# Designing a minibinder for a PqqD family protein

The target is a PqqD family protein from Bacteroidaceae.

Target sequence: MKKQFNLLDTVPVCAEIVRTEWEDECAVLILPRFRKAWMQRWLVPKALSREVRIPLEEHGSAVWRLVDGHRTVGEIIGLMEPHFGADKNYASRVAAYIVQLQRDGFIRLLARKEGEDV

Starting binder: MKSYREFLEKEYREYKKAFEETMEEIKELIEEGKAGSEEGKKKLAMAIALFIAISATYLKIRKMLEMMQ

Every structure and every effect on binding described here comes from computation, not experiment.

## Helix 1 and the target's loops

Problem 1: Binder Y15 packs against target R33 and L48, which binder E14 only grazes. Predict the consequence of E14M/Y15W for target engagement.

Solution: Probably weaker engagement, so the starting design remains the parent, the design each round builds on. The variant cannot be placed reliably. Tryptophan may be too bulky here, but neither substitution is tested alone.

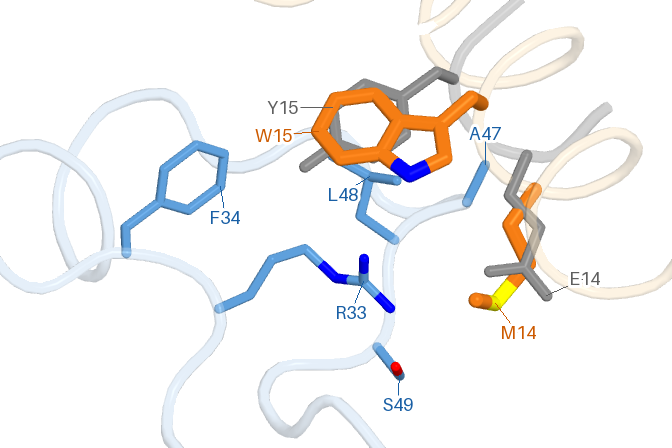
E14M/Y15W near target R33, F34 and L48, with old side chains gray, new ones orange and target residues blue. Here and below, any dashes link polar atoms that lie close in one sampled model; the text follows the consensus of the predictions, so the two can differ.

Problem 2: Binder E28 and A56 make no lasting target contact. Describe how E28K/A56S binds compared with the parent.

Solution: It is predicted to bind more tightly and becomes the parent. Neither new residue makes steady contact, so the benefit seems indirect. Binder Y4 gains packing with target Q100 and F106, while binder A18 leaves target P45.

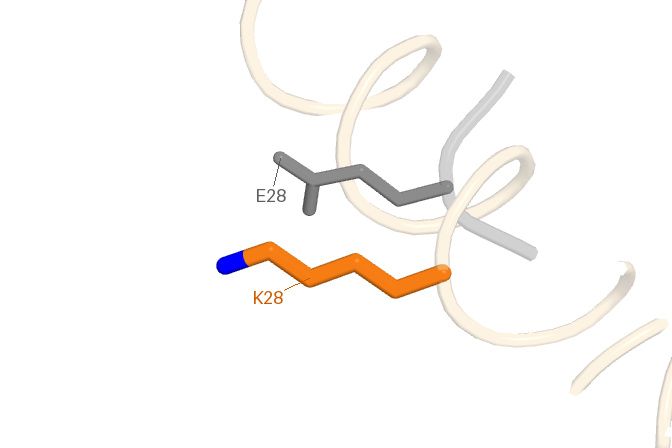
E28K, with the old binder overlaid on the new pose and no target residue close enough to draw.

Problem 3: Binder Y15 now hydrogen-bonds to target R33 besides packing there, and binder E14 brushes target L48. Would E14Q/Y15F make the complex more or less stable?

Solution: Much less stable, by prediction, with no dependable pose. Phenylalanine lacks tyrosine's hydroxyl, so a lost hydrogen bond may contribute.

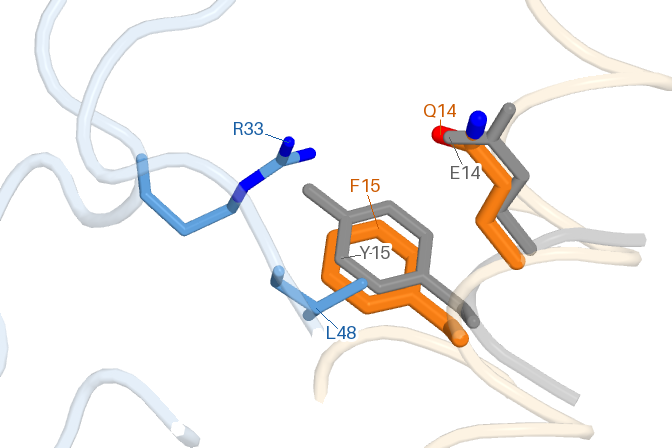
E14Q/Y15F beside target R33 and L48.

Problem 4: Binder A18 rests on target L48, and binder A49, in helix 2, on target F34. Predict the consequence of A18L/A49W for engagement.

Solution: Probably weaker engagement. L18 reaches target A47 and L48, and W49 target R33, F34 and L48, but binder Y15 stops packing against R33. The added bulk may disrupt a better fit.

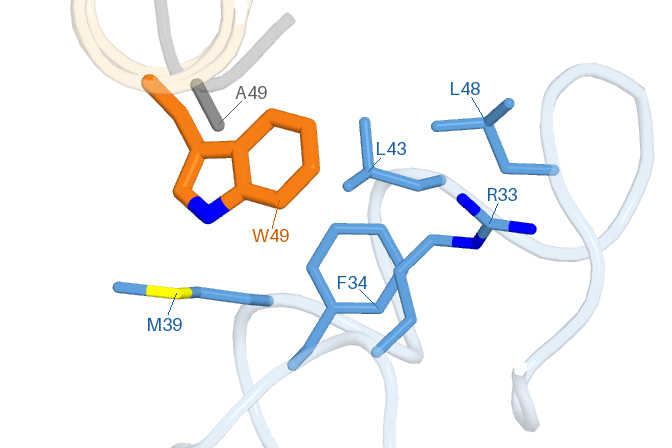
A49W among target R33, F34 and L48.

## The binder's N-terminal end and helix 2

Problem 5: Binder Y4 lies against target I54, Q100, D104 and F106, hydrogen-bonding to D104, while binder E21 skims target A47. How does Y4L/E21I bind compared with the parent?

Solution: It is predicted to bind far more weakly, and its placement is uncertain. Both new side chains are aliphatic, so losing polar groups or the aromatic ring may be the cost.

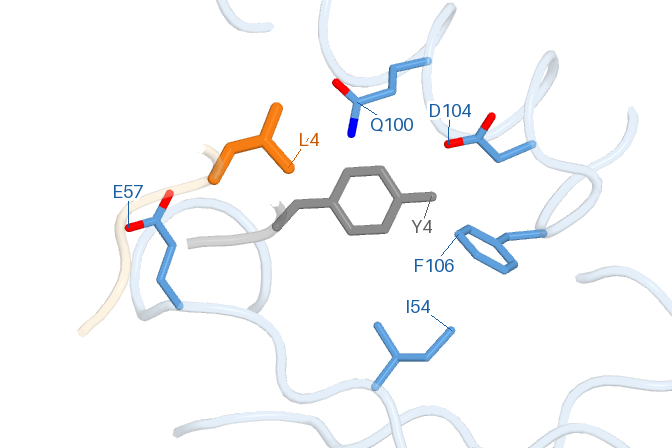
Y4L overlaid on the parent's pose, near target I54, D104 and F106.

Problem 6: Binder Y4 has those same partners, and binder A18 sits on target L48. Would Y4N/A18D make the complex more or less stable?

Solution: Probably far less stable. No reliable pose emerges. Asparagine offers less packing surface than tyrosine, and aspartate would bring charge against a leucine; either could be responsible.

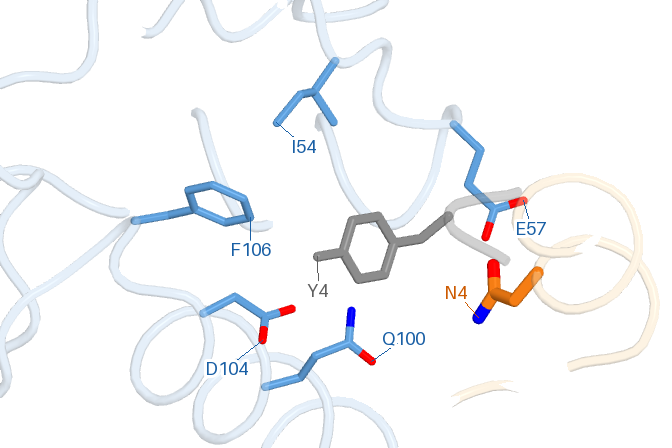
Y4N overlaid on the parent's pose, near target I54, D104 and F106.

Problem 7: Binder E11 forms a salt bridge with target R33, and binder M46, in helix 2, contacts target L43 and P45. Predict the effect of E11M/M46H on engagement.

Solution: Probably much weaker engagement, without a trustworthy pose. Methionine cannot keep the salt bridge, and polar histidine may suit the nonpolar patch poorly.

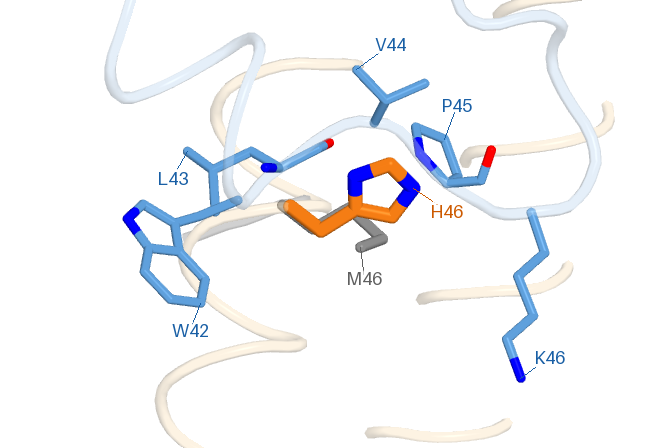
M46H overlaid on the parent's pose, near target W42, L43 and P45.

Problem 8: Binder F7 covers target strand residues V52 and I54, and binder K63, in helix 2, touches the like-charged target R103. Describe how F7M/K63D binds relative to the parent.

Solution: It is expected to bind more weakly. M7 meets target I54 and P55 but not V52, and D63 makes no steady contact despite its opposite charge to R103. An aromatic ring may cover the strand better.

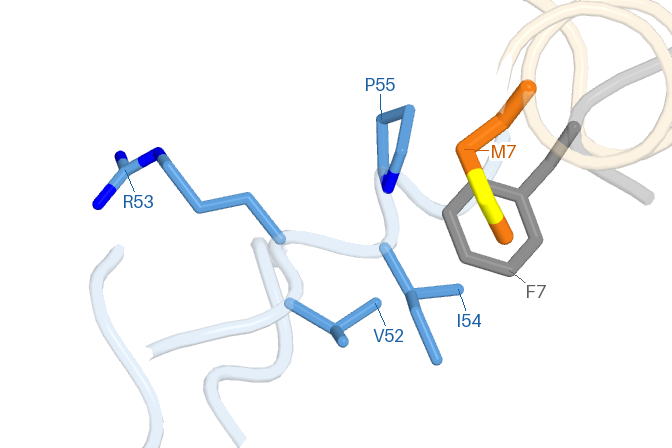
F7M beside target V52, I54 and P55.

Problem 9: In helix 1, binder E14 grazes target L48 and binder M23 has no lasting target partner. Would E14N/M23L make the complex more or less stable?

Solution: About equally stable in the model, and the parent is kept. N14 still grazes L48 and L23 finds no partner, suggesting both positions are peripheral.

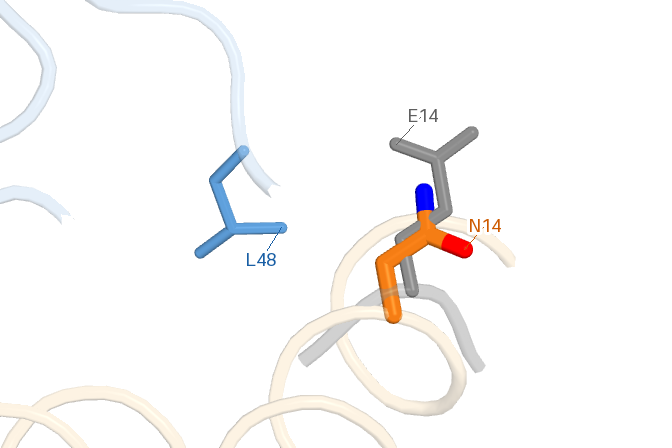
E14N beside target L48.

Problem 10: Binder M46 leans on target L43 and P45, and binder K63 on target R103. Predict the consequence of M46G/K63R for engagement.

Solution: Probably weaker engagement. The binder shifts, leaving G46 just brushing target W38 and W42 and R63 without steady contact. Losing methionine's hydrophobic packing plausibly contributes, as may glycine's tendency to loosen helices.

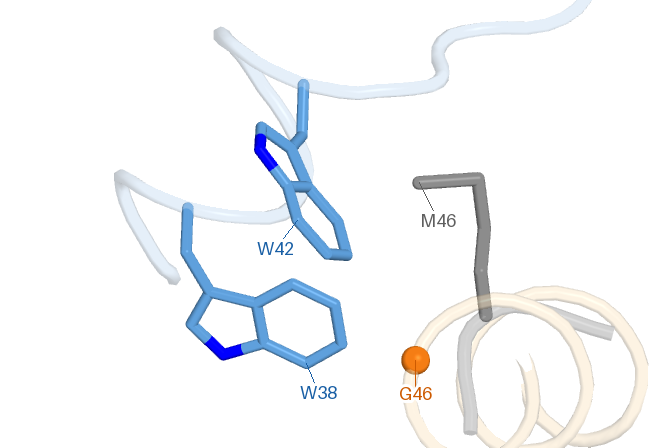
M46G near target W38 and W42, with the old binder overlaid on the new pose.

Problem 11: Binder M1, in the N-terminal loop, skims target E57, while binder Y15 engages target R33 and L48. How does M1F/Y15K bind compared with the parent?

Solution: It is predicted to bind much more weakly and cannot be positioned with confidence. K15 may repel target R33, though a share for M1F cannot be excluded.

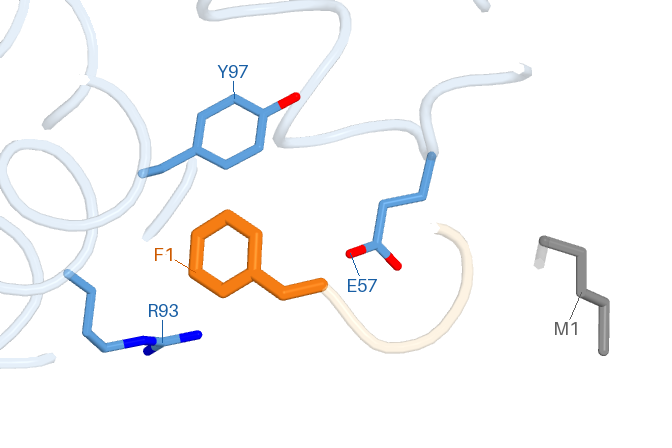
M1F overlaid on the parent's pose, near target E57, R93 and Y97.

Problem 12: Binder K2 lightly touches target E57, and binder F19, in helix 1, has no steady target contact. Would K2L/F19Q make the complex more or less stable?

Solution: Probably more stable, and this variant becomes the parent. L2 only grazes target P55 and Q19 has no lasting partner, but the pose moves. Binder M1 gains target E23 and C26, and binder F7 gains target R53, while binder Y4 gives up its packing with target Q100 and F106 and its bond to D104. The repositioning may account for the gain.

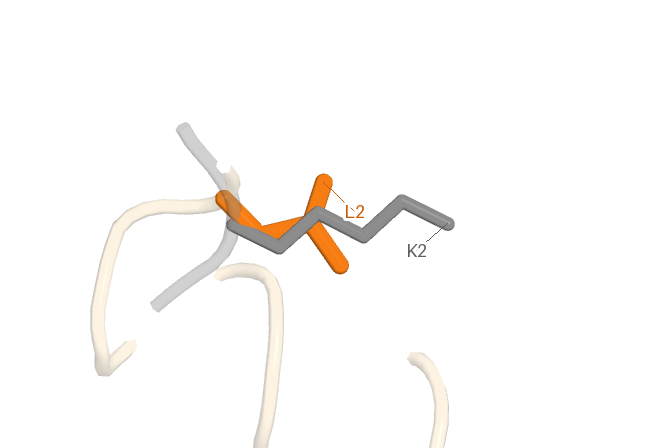
K2L, with the old binder overlaid on the new pose and no target residue near enough to draw.

## Both helices along target R33 to L48

Problem 13: Binder E21 now packs against target P45 and K46 and hydrogen-bonds to the backbone of K46 and A47. Binder M46 meets target W38 and W42. Predict the effect of E21Q/M46I on engagement.

Solution: Probably weaker engagement. Q21 keeps the backbone bonds and I46 contacts target W38 and L43, so the contacts offer no clear explanation. Charged glutamate may be the better hydrogen-bond acceptor.

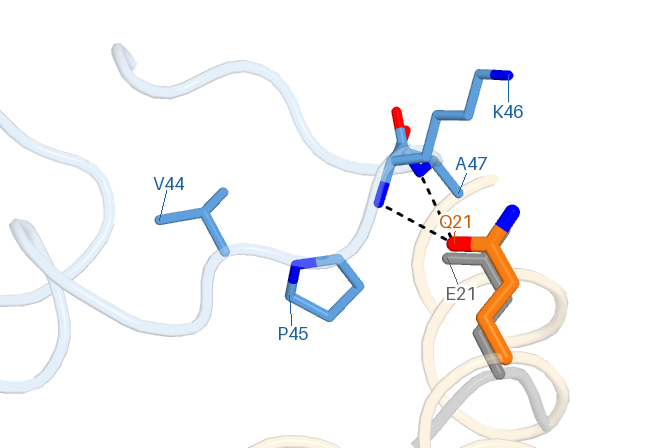
E21Q beside target P45, K46 and A47.

Problem 14: Binder Y15 rests on target R33 and L48, and binder A18 on target P45 and L48. Describe how Y15F/A18D binds relative to the parent.

Solution: It is expected to bind far more weakly, with no reliable placement. Both substitutions also accompany large losses in earlier rounds. The missing hydroxyl, a charge against nonpolar residues, or both may be to blame.

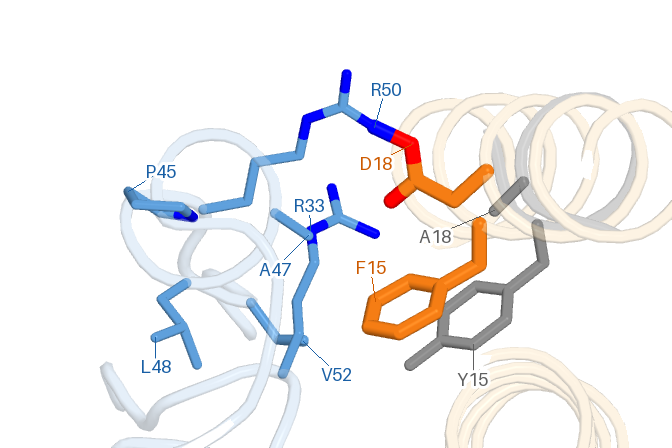
Y15F/A18D near target R33, P45 and L48.

Problem 15: Binder E14 skims target A47 and L48, and the binder's own A47 grazes target W42. Would E14D/A47Y make the complex more or less stable?

Solution: More stable, by prediction, so it becomes the parent. D14 stays peripheral, while Y47 packs against target L43, as binder M46 and L50 now do too. This hydrophobic cluster is a likely reason, although neither substitution is isolated.

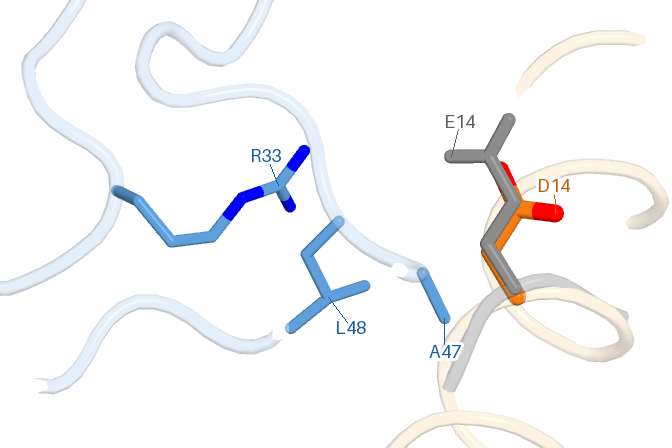
E14D near target R33, A47 and L48.

Problem 16: Binder Y15 hydrogen-bonds to target R33 and packs against R33 and L48, while binder E21 bonds to the backbone of target K46 and A47. Predict the consequence of Y15Q/E21R for engagement.

Solution: Probably far weaker engagement. In a shifted pose, Q15 hardly reaches target R33 and R21 retains only packing with target P45. Glutamine lacks the ring and arginine's side chain cannot accept those backbone bonds, so both may contribute.

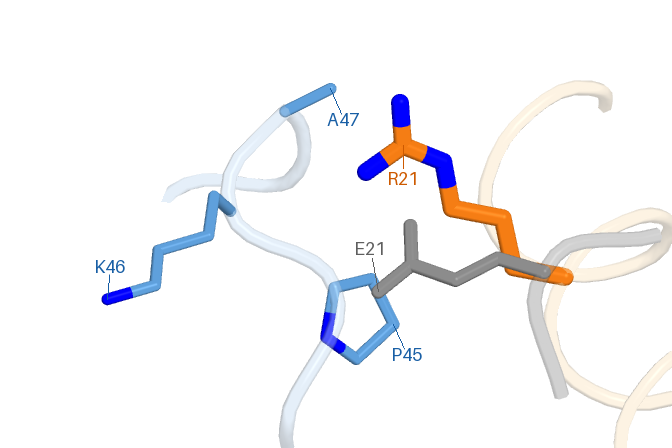
E21R beside target P45, K46 and A47.

Problem 17: Binder E11 pairs with target R33, and binder L50 nestles among target F34, M39, L43 and P45. How does E11D/L50Q bind compared with the parent?

Solution: It is predicted to bind much more weakly, and no dependable pose is found. Aspartate may be too short for the salt bridge, and glutamine too polar for the hydrophobic pocket.

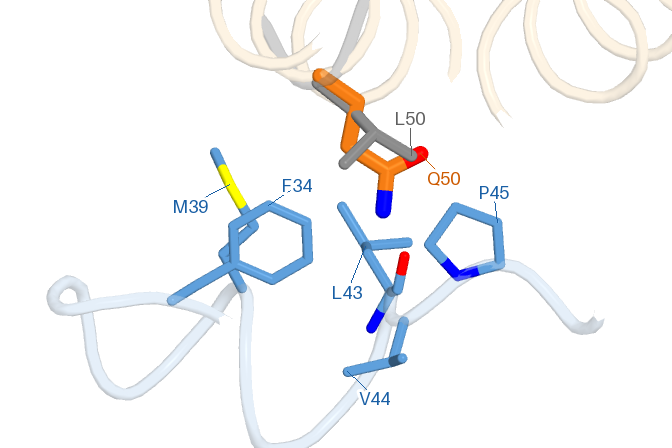
L50Q overlaid on the parent's pose, among target F34, M39, L43 and P45.

## The whole interface

The best design carries K2L/E14D/F19Q/E28K/A47Y/A56S, from rounds 2, 12 and 15. It is predicted to bind far better than the start, with a confidently modelled interface.

Final binder: MLSYREFLEKEYRDYKKAQEETMEEIKKLIEEGKAGSEEGKKKLAMYIALFIAISSTYLKIRKMLEMMQ

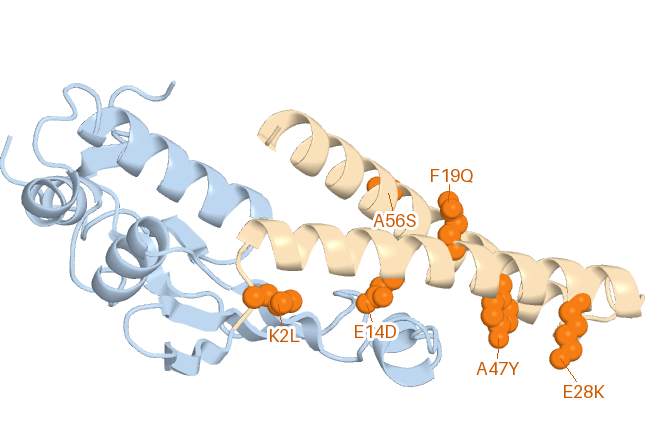
The final complex, with the target pale blue, the binder pale orange and side chains that differ from the start as orange spheres.

Because substitutions come in pairs, preferences at single positions are inferences. On binder helix 1, the predictions favor aromatic F7 over the target's V52 to P55 strand, glutamate at 11 and tyrosine at 15 for target R33, small A18 against target P45 and L48, and glutamate at 21 for the backbone of target K46 and A47. Binder M1 and Y4 extend the packing along the target's strands.

On helix 2, they favor a largely hydrophobic face, with binder M46, Y47 and L50 around target L43, binder A53 on target M39, and binder I54 on target P45. They disfavor variants that replace binder Y15, put charge at 18, add bulk at 18 and 49 together, remove the acid at 11 or 21, or bring polar side chains to 46 or 50.